Mutating a nanobody against a UBP-type domain

The surface this nanobody covered on its target, a UBP-type domain-containing protein, was built mostly from loops. It combined a patch of tryptophan, tyrosine and proline rings with a polar area of arginine, aspartate and serine.

Target sequence: MIKADCVHVSTVREVAPRSEVCEACAREGSTSLALRVCMECGHVGCCDSSPKRHARRHFEETGHPIIIPLVENPNWRWCYIDDTYI

Starting nanobody: EVQLVESGGRLVRTGGSLRLSCAASGFVSSIKEMGWFRQAPGKEREVVAAINIRSGSTWHADFVKGRFTISRDNAKNTVYLQMNSLKPEDTAVYYCAANLRPRPGFEFDYWGQGTQVTVSS

Structure prediction before any mutation:
């Protein structure tokens, strides 16, 4: 049937990315392969294929569940709680 | 560990329909996400659709515009791609992919060998 109704969409805010890089990777000297933006606060963290997975760690630390790609195409949104695209 | 075998690719006329299948074997109970990709000659592989196996939630690329639908049959450990209103631009090798954990960004660990779809005028 449908699925567009992730309840966590209500946490999305009109935020700009706080950075053009994963600042945690820069501090730790780690590699960022792709960047994700937290749609609640604008945190920018590296993807799950990156060694440190800072975007997922941000979700684990804050509970902010919705991310988008910083510059990637195609456009998509992901909910970490529902483990799916929304 | 996990093996994926696509089938159903063939030559069809513009406007026709085709259903692709991807049968999973091996540690199939561990598969949590599957998807379809395609690669036309001289182009990069691109994601077409994805499905979360447990929830059934789906994602489809804009360029298929409701023409393609991913679906699953968990009893058979199989996902499908129903392809309608086919155009010559849909000509490509279609690949099935799977993850043991759903992940954002269409990054999949396991891949099939592909099945050729050719759409003629």
């Amino acid at each position: 049937m449908i699925k567009a109704d992730c309840v966590h969409v209500s946490t999305v805010r009109e935020v700009a990315p706080r950075s053009e890089v994963c600042e945690a990777c820069a501090r730790e000297g780690s590699t960022s392969l792709a960047l994700r933006v937290c749609m609640e606060c604008g945190h920018v963290g590296c993807c799950d294929s990156s060694p440190k997975r800072h975007a997922r760690r941000h979700f684990e630390e804050t509970g902010h569940p919705i991310i988008i790609p910083l510059v990637e195409n195609p456009n998509w949104r992901w909910c970490y709680i529902d483990d799916t695209y929304i | 560990e996990v093996q994926l075998v696509e089938s159903g690719g063939r030559l069809v006329r513009t406007g026709g329909s085709l259903r692709l299948s991807c049968a999973a074997s091996g540690f199939v109970s561990s598969i949590k996400e599957m998807g379809w990709f395609r690669q036309a000659p001289g182009k990069e592989r691109e994601v077409v659709a994805a499905i979360n196996i447990r929830s059934g939630s789906t994602w489809h690329a804009d360029f298929v515009k409701g023409r393609f639908t991913i679906s699953r049959d968990n009893a058979k450990n199989t996902v499908y791609l129903q392809m309608n209103s086919l155009k010559p631009e849909d000509t490509a090798v279609y690949y099935c992919a799977a993850n043991l954990r759903p992940r954002p960004g269409f990054e999949f660990d396991y891949w099939g060998q592909g099945t050729q779809v050719t759409v003629s005028s």

Residues are numbered sequentially along each chain, without an antibody scheme. Structures and outcomes alike came from comparing computed models, and nothing was measured. Each trial mutated the current lead, initially the starting nanobody.

Trial 1. L100E put a charge on a CDR3 position that had no consistent contact with the target. The ranking was essentially unchanged, and leucine stayed. Glutamate found no steady partner either, which probably explains the indifference.

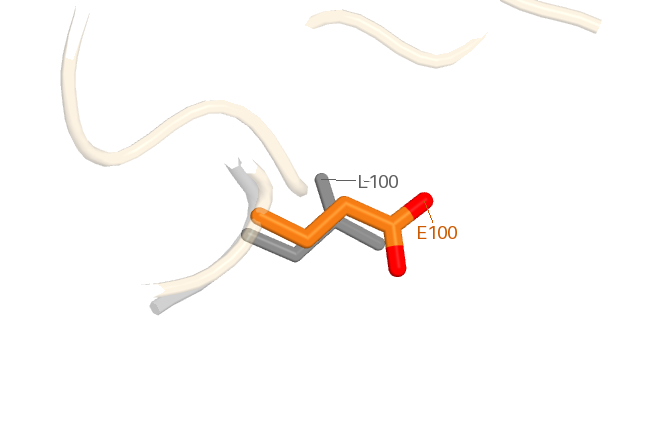
L100E, with the old side chain gray and the new one orange; target residues, blue in close-ups, are too distant to appear here. Dashes in these pictures mark polar contacts in a single prediction; some don't hold up in repeat predictions, and the text doesn't count them.

Trial 2. W59V/F106I replaced two aromatics: W59 in CDR2 lay against target P74 and Y85, while F106 in CDR3 touched W76 and Y85, its backbone hydrogen bonding to the latter. The pair ranked far lower. No reliable complex emerged. Small branched side chains may have covered the target's rings poorly, though neither mutation was isolated.

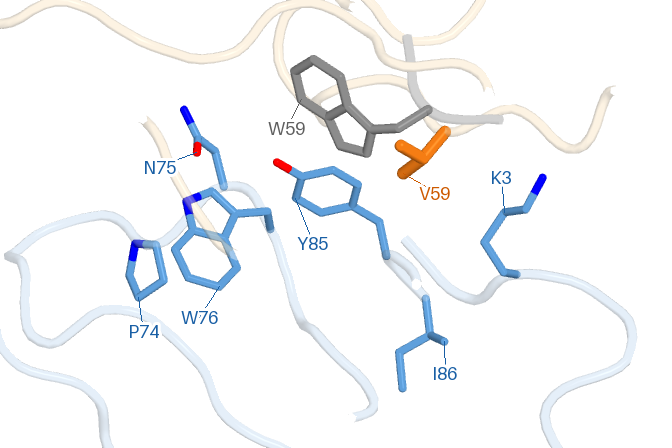
W59V beside target P74, W76 and Y85.

Trial 3. P104Y changed the CDR3 proline nestled against target I67, W76 and W78. The predicted loss was large, and the nanobody could not be placed with confidence. Tyrosine may have been too bulky, or the loop may have needed proline's rigidity.

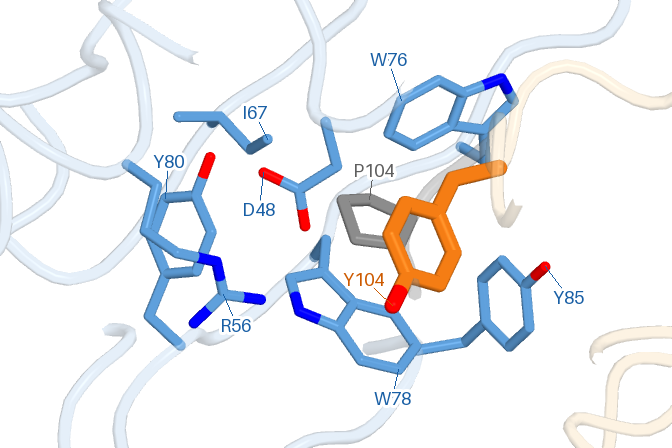
P104Y among target I67, W76 and W78.

Trial 4. W59M/G105M altered the tryptophan on target P74 and Y85, plus a CDR3 glycine whose backbone hydrogen bonded to Y85. The modelled interaction got much weaker, with no dependable binding geometry. Losing a flat ring, crowding the glycine site, or both could have been responsible.

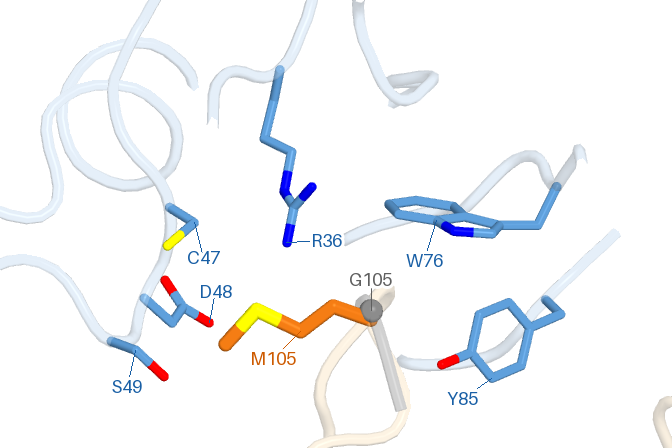
G105M overlaid on the lead's pose, near target R36, W76 and Y85.

Trial 5. E33R/E107M replaced two glutamates. E33 in CDR1 only grazed target W78 and Y85, whereas E107 in CDR3 formed a salt bridge with R36 and a hydrogen bond with S49. The combination was computed to be strongly unfavorable. Its placement was uncertain, but methionine cannot form that salt bridge, and the charge reversal may have added to the cost.

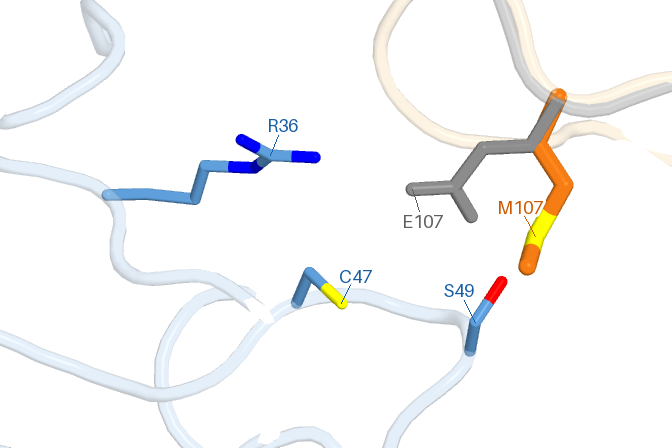
E107M overlaid on the lead's pose, with target R36, C47 and S49.

Trial 6. E107G removed only the side chain that paired with target R36 and S49. This ranked lower. Glycine held no steady contact, and although binder F106 picked up target P74, that apparently did not repay the missing polar bonds.

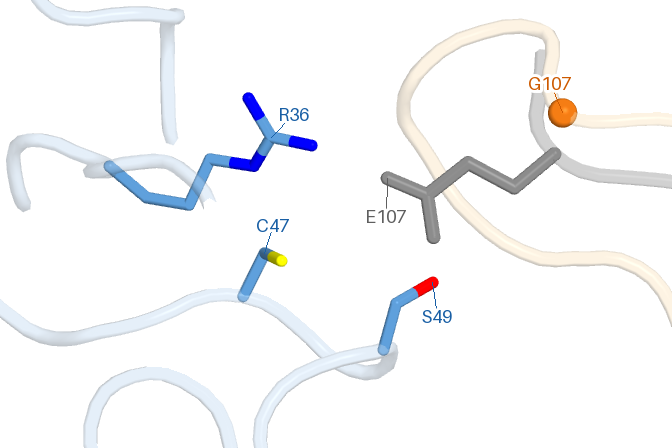
E107G facing target R36, C47 and S49.

Trial 7. N52Q/P102G changed a CDR2 asparagine hydrogen bonded to the backbone of target D83 and a CDR3 proline resting on W78 and D83. The result was a predicted loss. Both new residues merely brushed the target, and binder S57 lost target T84. Glutamine's extra length may have spoiled the hydrogen bond, while glycine offered little to pack with.

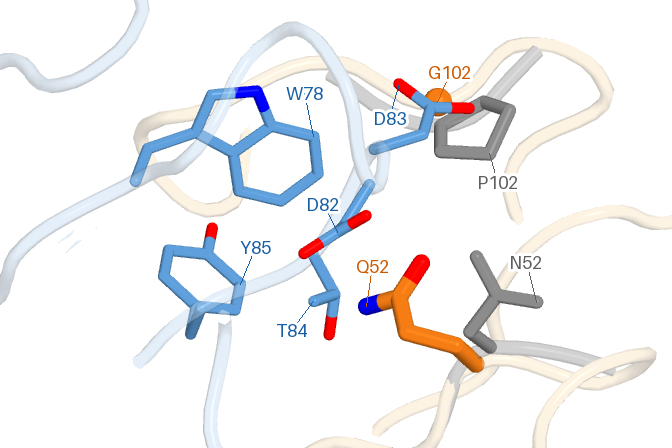
N52Q/P102G near target W78, D83 and T84.

Trial 8. P102W put a large aromatic in place of that same proline on target W78 and D83. It ranked higher and became the current lead. Tryptophan kept both partners, plausibly covering them more fully. Elsewhere, binder P104 gained a backbone hydrogen bond to target R36 but left I67, binder F106 reached target P74, and binder S57 lost target T84, so some benefit may have come from resettling.

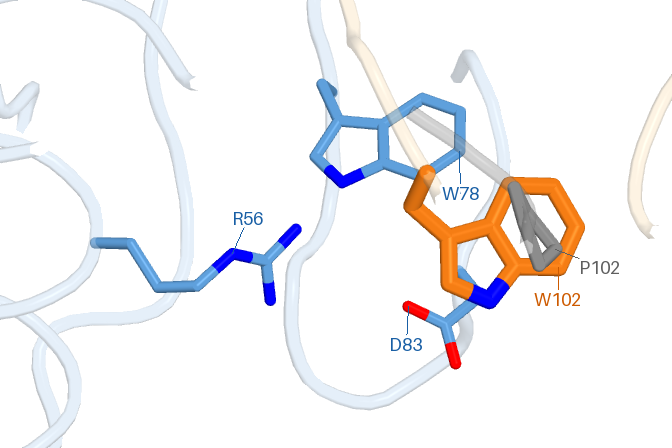
P102W with target R56, W78 and D83.

Trial 9. P104A trimmed the proline that now touched target D48, W76 and W78 and bonded to R36 through its backbone. A large predicted loss followed. Alanine kept W78 and made backbone hydrogen bonds to R36 and D48, but lost W76. Binder W59 gained target W76, while binder V47, W59 and F106 all lost target P74. Together with P104Y, this suggested that proline's compact ring helped seat the wider interface.

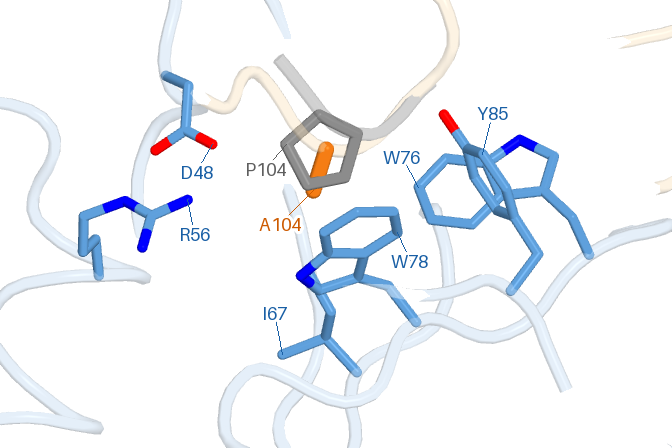
P104A beside target D48, W76 and W78.

Trial 10. G105A/F106R changed both residues whose backbones bonded to target Y85; the phenylalanine also lay against P74, W76 and Y85. The variant ranked far lower and had no trustworthy placement. A charge among those rings could have been costly, as could a methyl group at the glycine site.

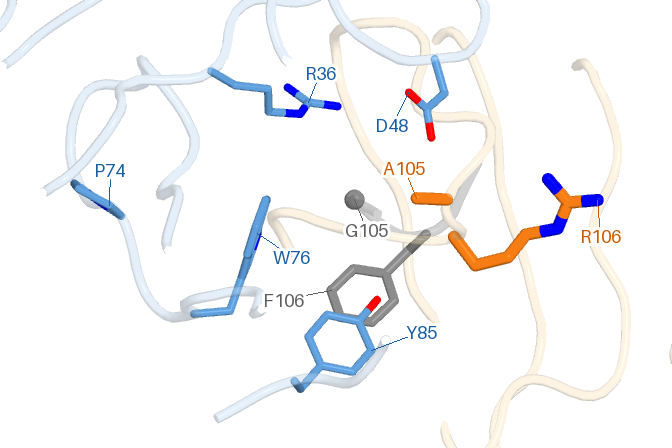
G105A/F106R near target P74, W76 and Y85.

Trial 11. R103K exchanged a CDR3 arginine, hydrogen bonded to target S49, for another basic residue. The modelled interaction got stronger, and the mutation was carried forward. Lysine kept that bond and also settled against D48 and S49, while binder S57 gained a hydrogen bond to target T84. The slimmer tip probably fitted better beside the acidic loop.

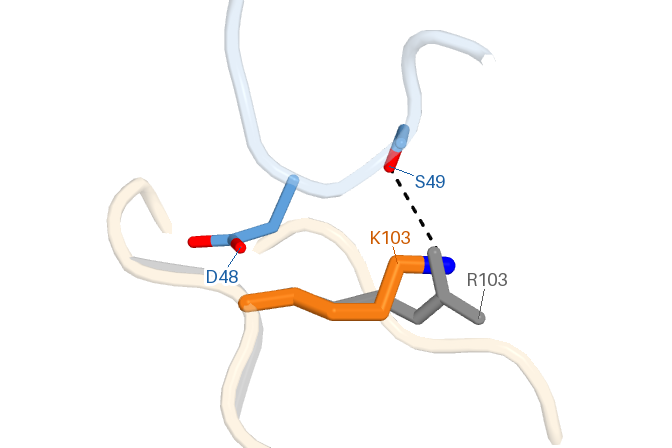
R103K next to target D48 and S49.

Trial 12. E33D/N52M shortened the glutamate that skimmed target Y85 and replaced the asparagine bonded to the backbone of D83. The pair was computed to be favorable, and both joined the current lead. Binder D33 had no steady contact, M52 lay against target T84 and Y85, and binder P104 lost target D48. Methionine's nonpolar packing may have outweighed the lost hydrogen bond, but the contribution of E33D could not be separated.

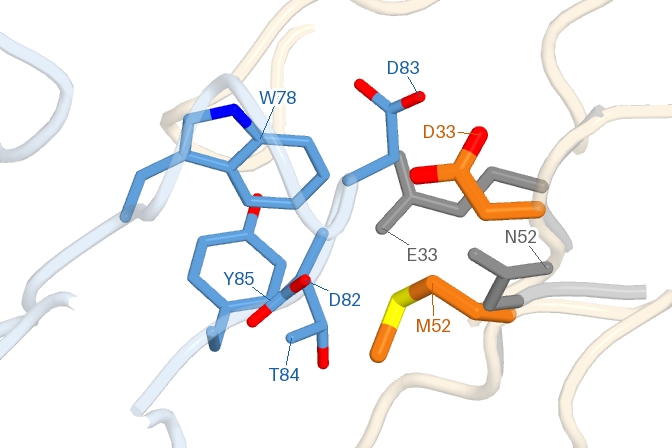
E33D/N52M with target D83, T84 and Y85.

Trial 13. K103S/G105M changed the lysine on target D48 and S49 and the glycine bonded to Y85. This brought a large predicted loss, with no well-defined complex. G105M had also appeared in trial 4, making crowding a suspect, although shortening the lysine may have mattered too.

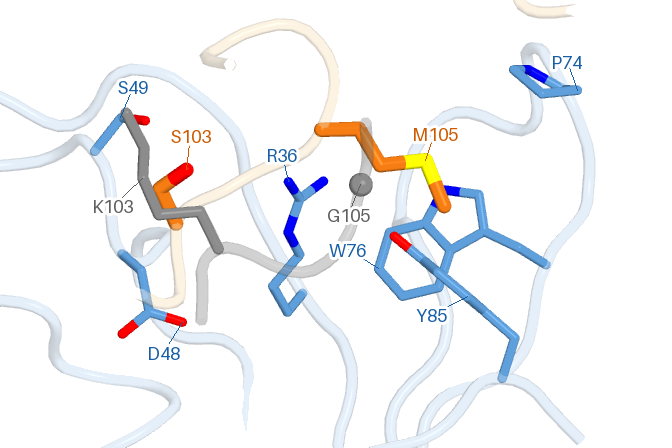
K103S/G105M overlaid on the lead's pose, near target D48, S49 and Y85.

Trial 14. G105I changed only the glycine whose backbone bonded to target Y85. It ranked far lower, and no convincing arrangement was found. Every variant with a side chain here had fared similarly, suggesting either tight space or a backbone shape that suited glycine.

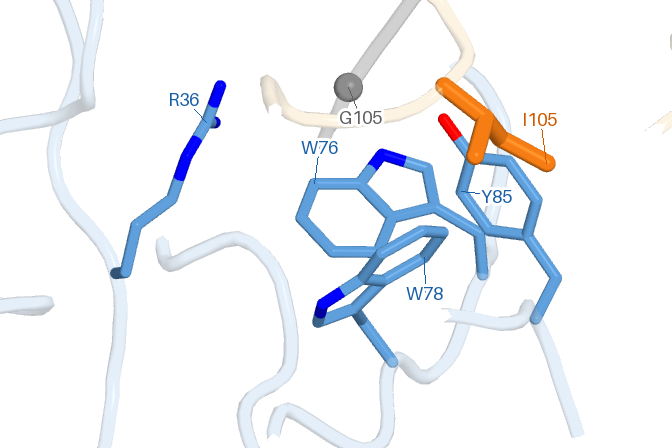
G105I overlaid on the lead's pose, among target R36, W76, W78 and Y85.

Trial 15. W59Q substituted a polar amide for the indole lying on target P74 and Y85. The modelled interaction became much weaker, leaving the nanobody's position unresolved. Like valine and methionine earlier, glutamine lacked the broad aromatic face that these rings seemed to favor.

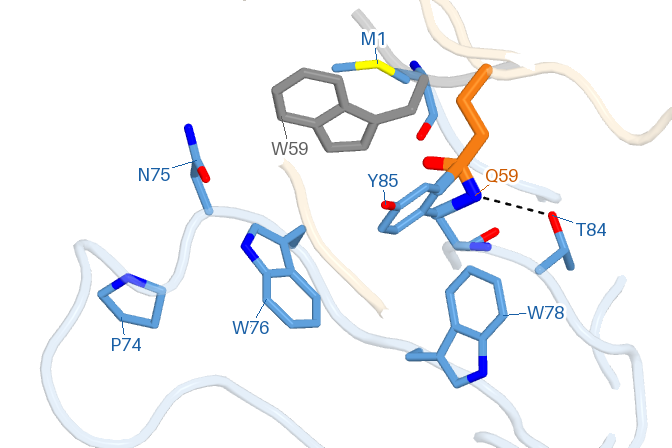
W59Q beside target P74, W76 and Y85.

Trial 16. E107Y replaced the glutamate that paired with target R36, hydrogen bonded to S49 and now also touched C47. It was computed to be highly unfavorable, and the model gave no reliable contacts. The drop was larger than for glycine in an earlier lead, perhaps because tyrosine added bulk as well as removing the charge.

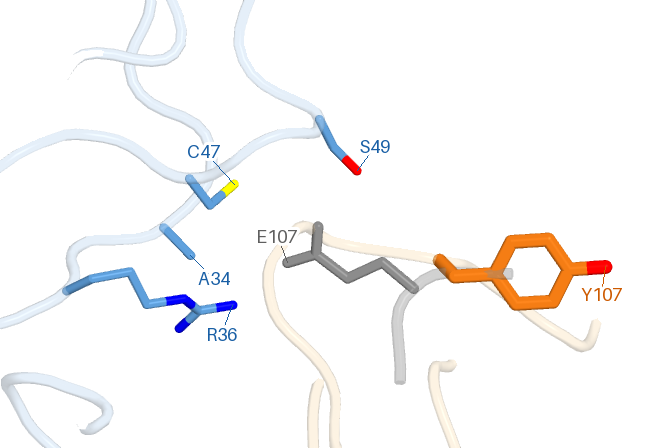
E107Y facing target A34, R36, C47 and S49.

Trial 17. S55T/F106Y added a methyl to a CDR2 serine in marginal contact with target M1, and a hydroxyl to the phenylalanine on P74, W76 and Y85. The design ranked far lower, with no dependable contacts to explain why. A buried hydroxyl was one possibility, but S55T could not be excluded.

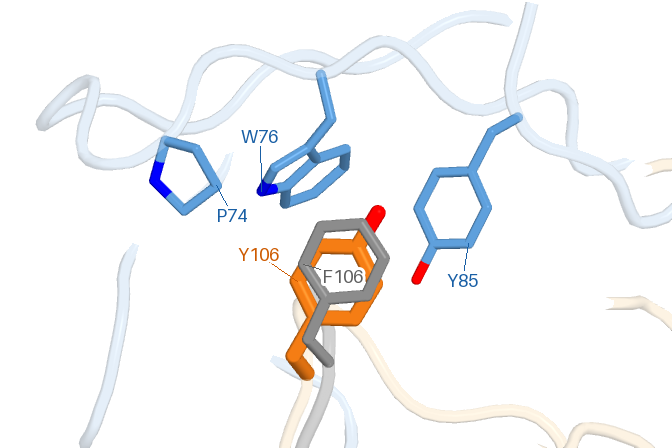
F106Y overlaid on the lead's pose, with target P74, W76 and Y85.

The best design was the lead from trial 12, carrying E33D/N52M/P102W/R103K. It ranked far higher than the start, and its interface was predicted with confidence.

Final nanobody: EVQLVESGGRLVRTGGSLRLSCAASGFVSSIKDMGWFRQAPGKEREVVAAIMIRSGSTWHADFVKGRFTISRDNAKNTVYLQMNSLKPEDTAVYYCAANLRWKPGFEFDYWGQGTQVTVSS

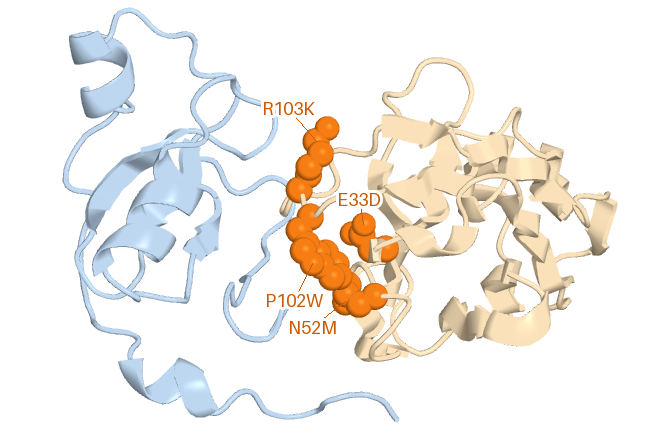
The final complex, with the target pale blue, the nanobody pale orange and the mutated side chains as orange spheres.

Against this target, the predictions favored an interface carried mainly by CDR3. Tryptophan at 102 covered target W78 and, in the final model, hydrogen bonded to D83. Lysine at 103 lay along target D48 and S49, with binder R101 bonding to the D48 backbone. Proline at 104 fitted against the target's tryptophans, glycine at 105 and phenylalanine at 106 presented their backbones to target Y85, and glutamate at 107 paired with target R36. From CDR2, tryptophan at 59 joined binder F106 over target P74 and Y85. Methionine at 52, tested only alongside E33D, added packing at target T84 and Y85.

The predictions disfavored adding a side chain at binder position 105, swapping the proline at 104 for something larger or smaller, removing the acid at 107, or giving up the aromatic at 59. They also favored keeping phenylalanine at 106, although it was only ever replaced together with another mutation.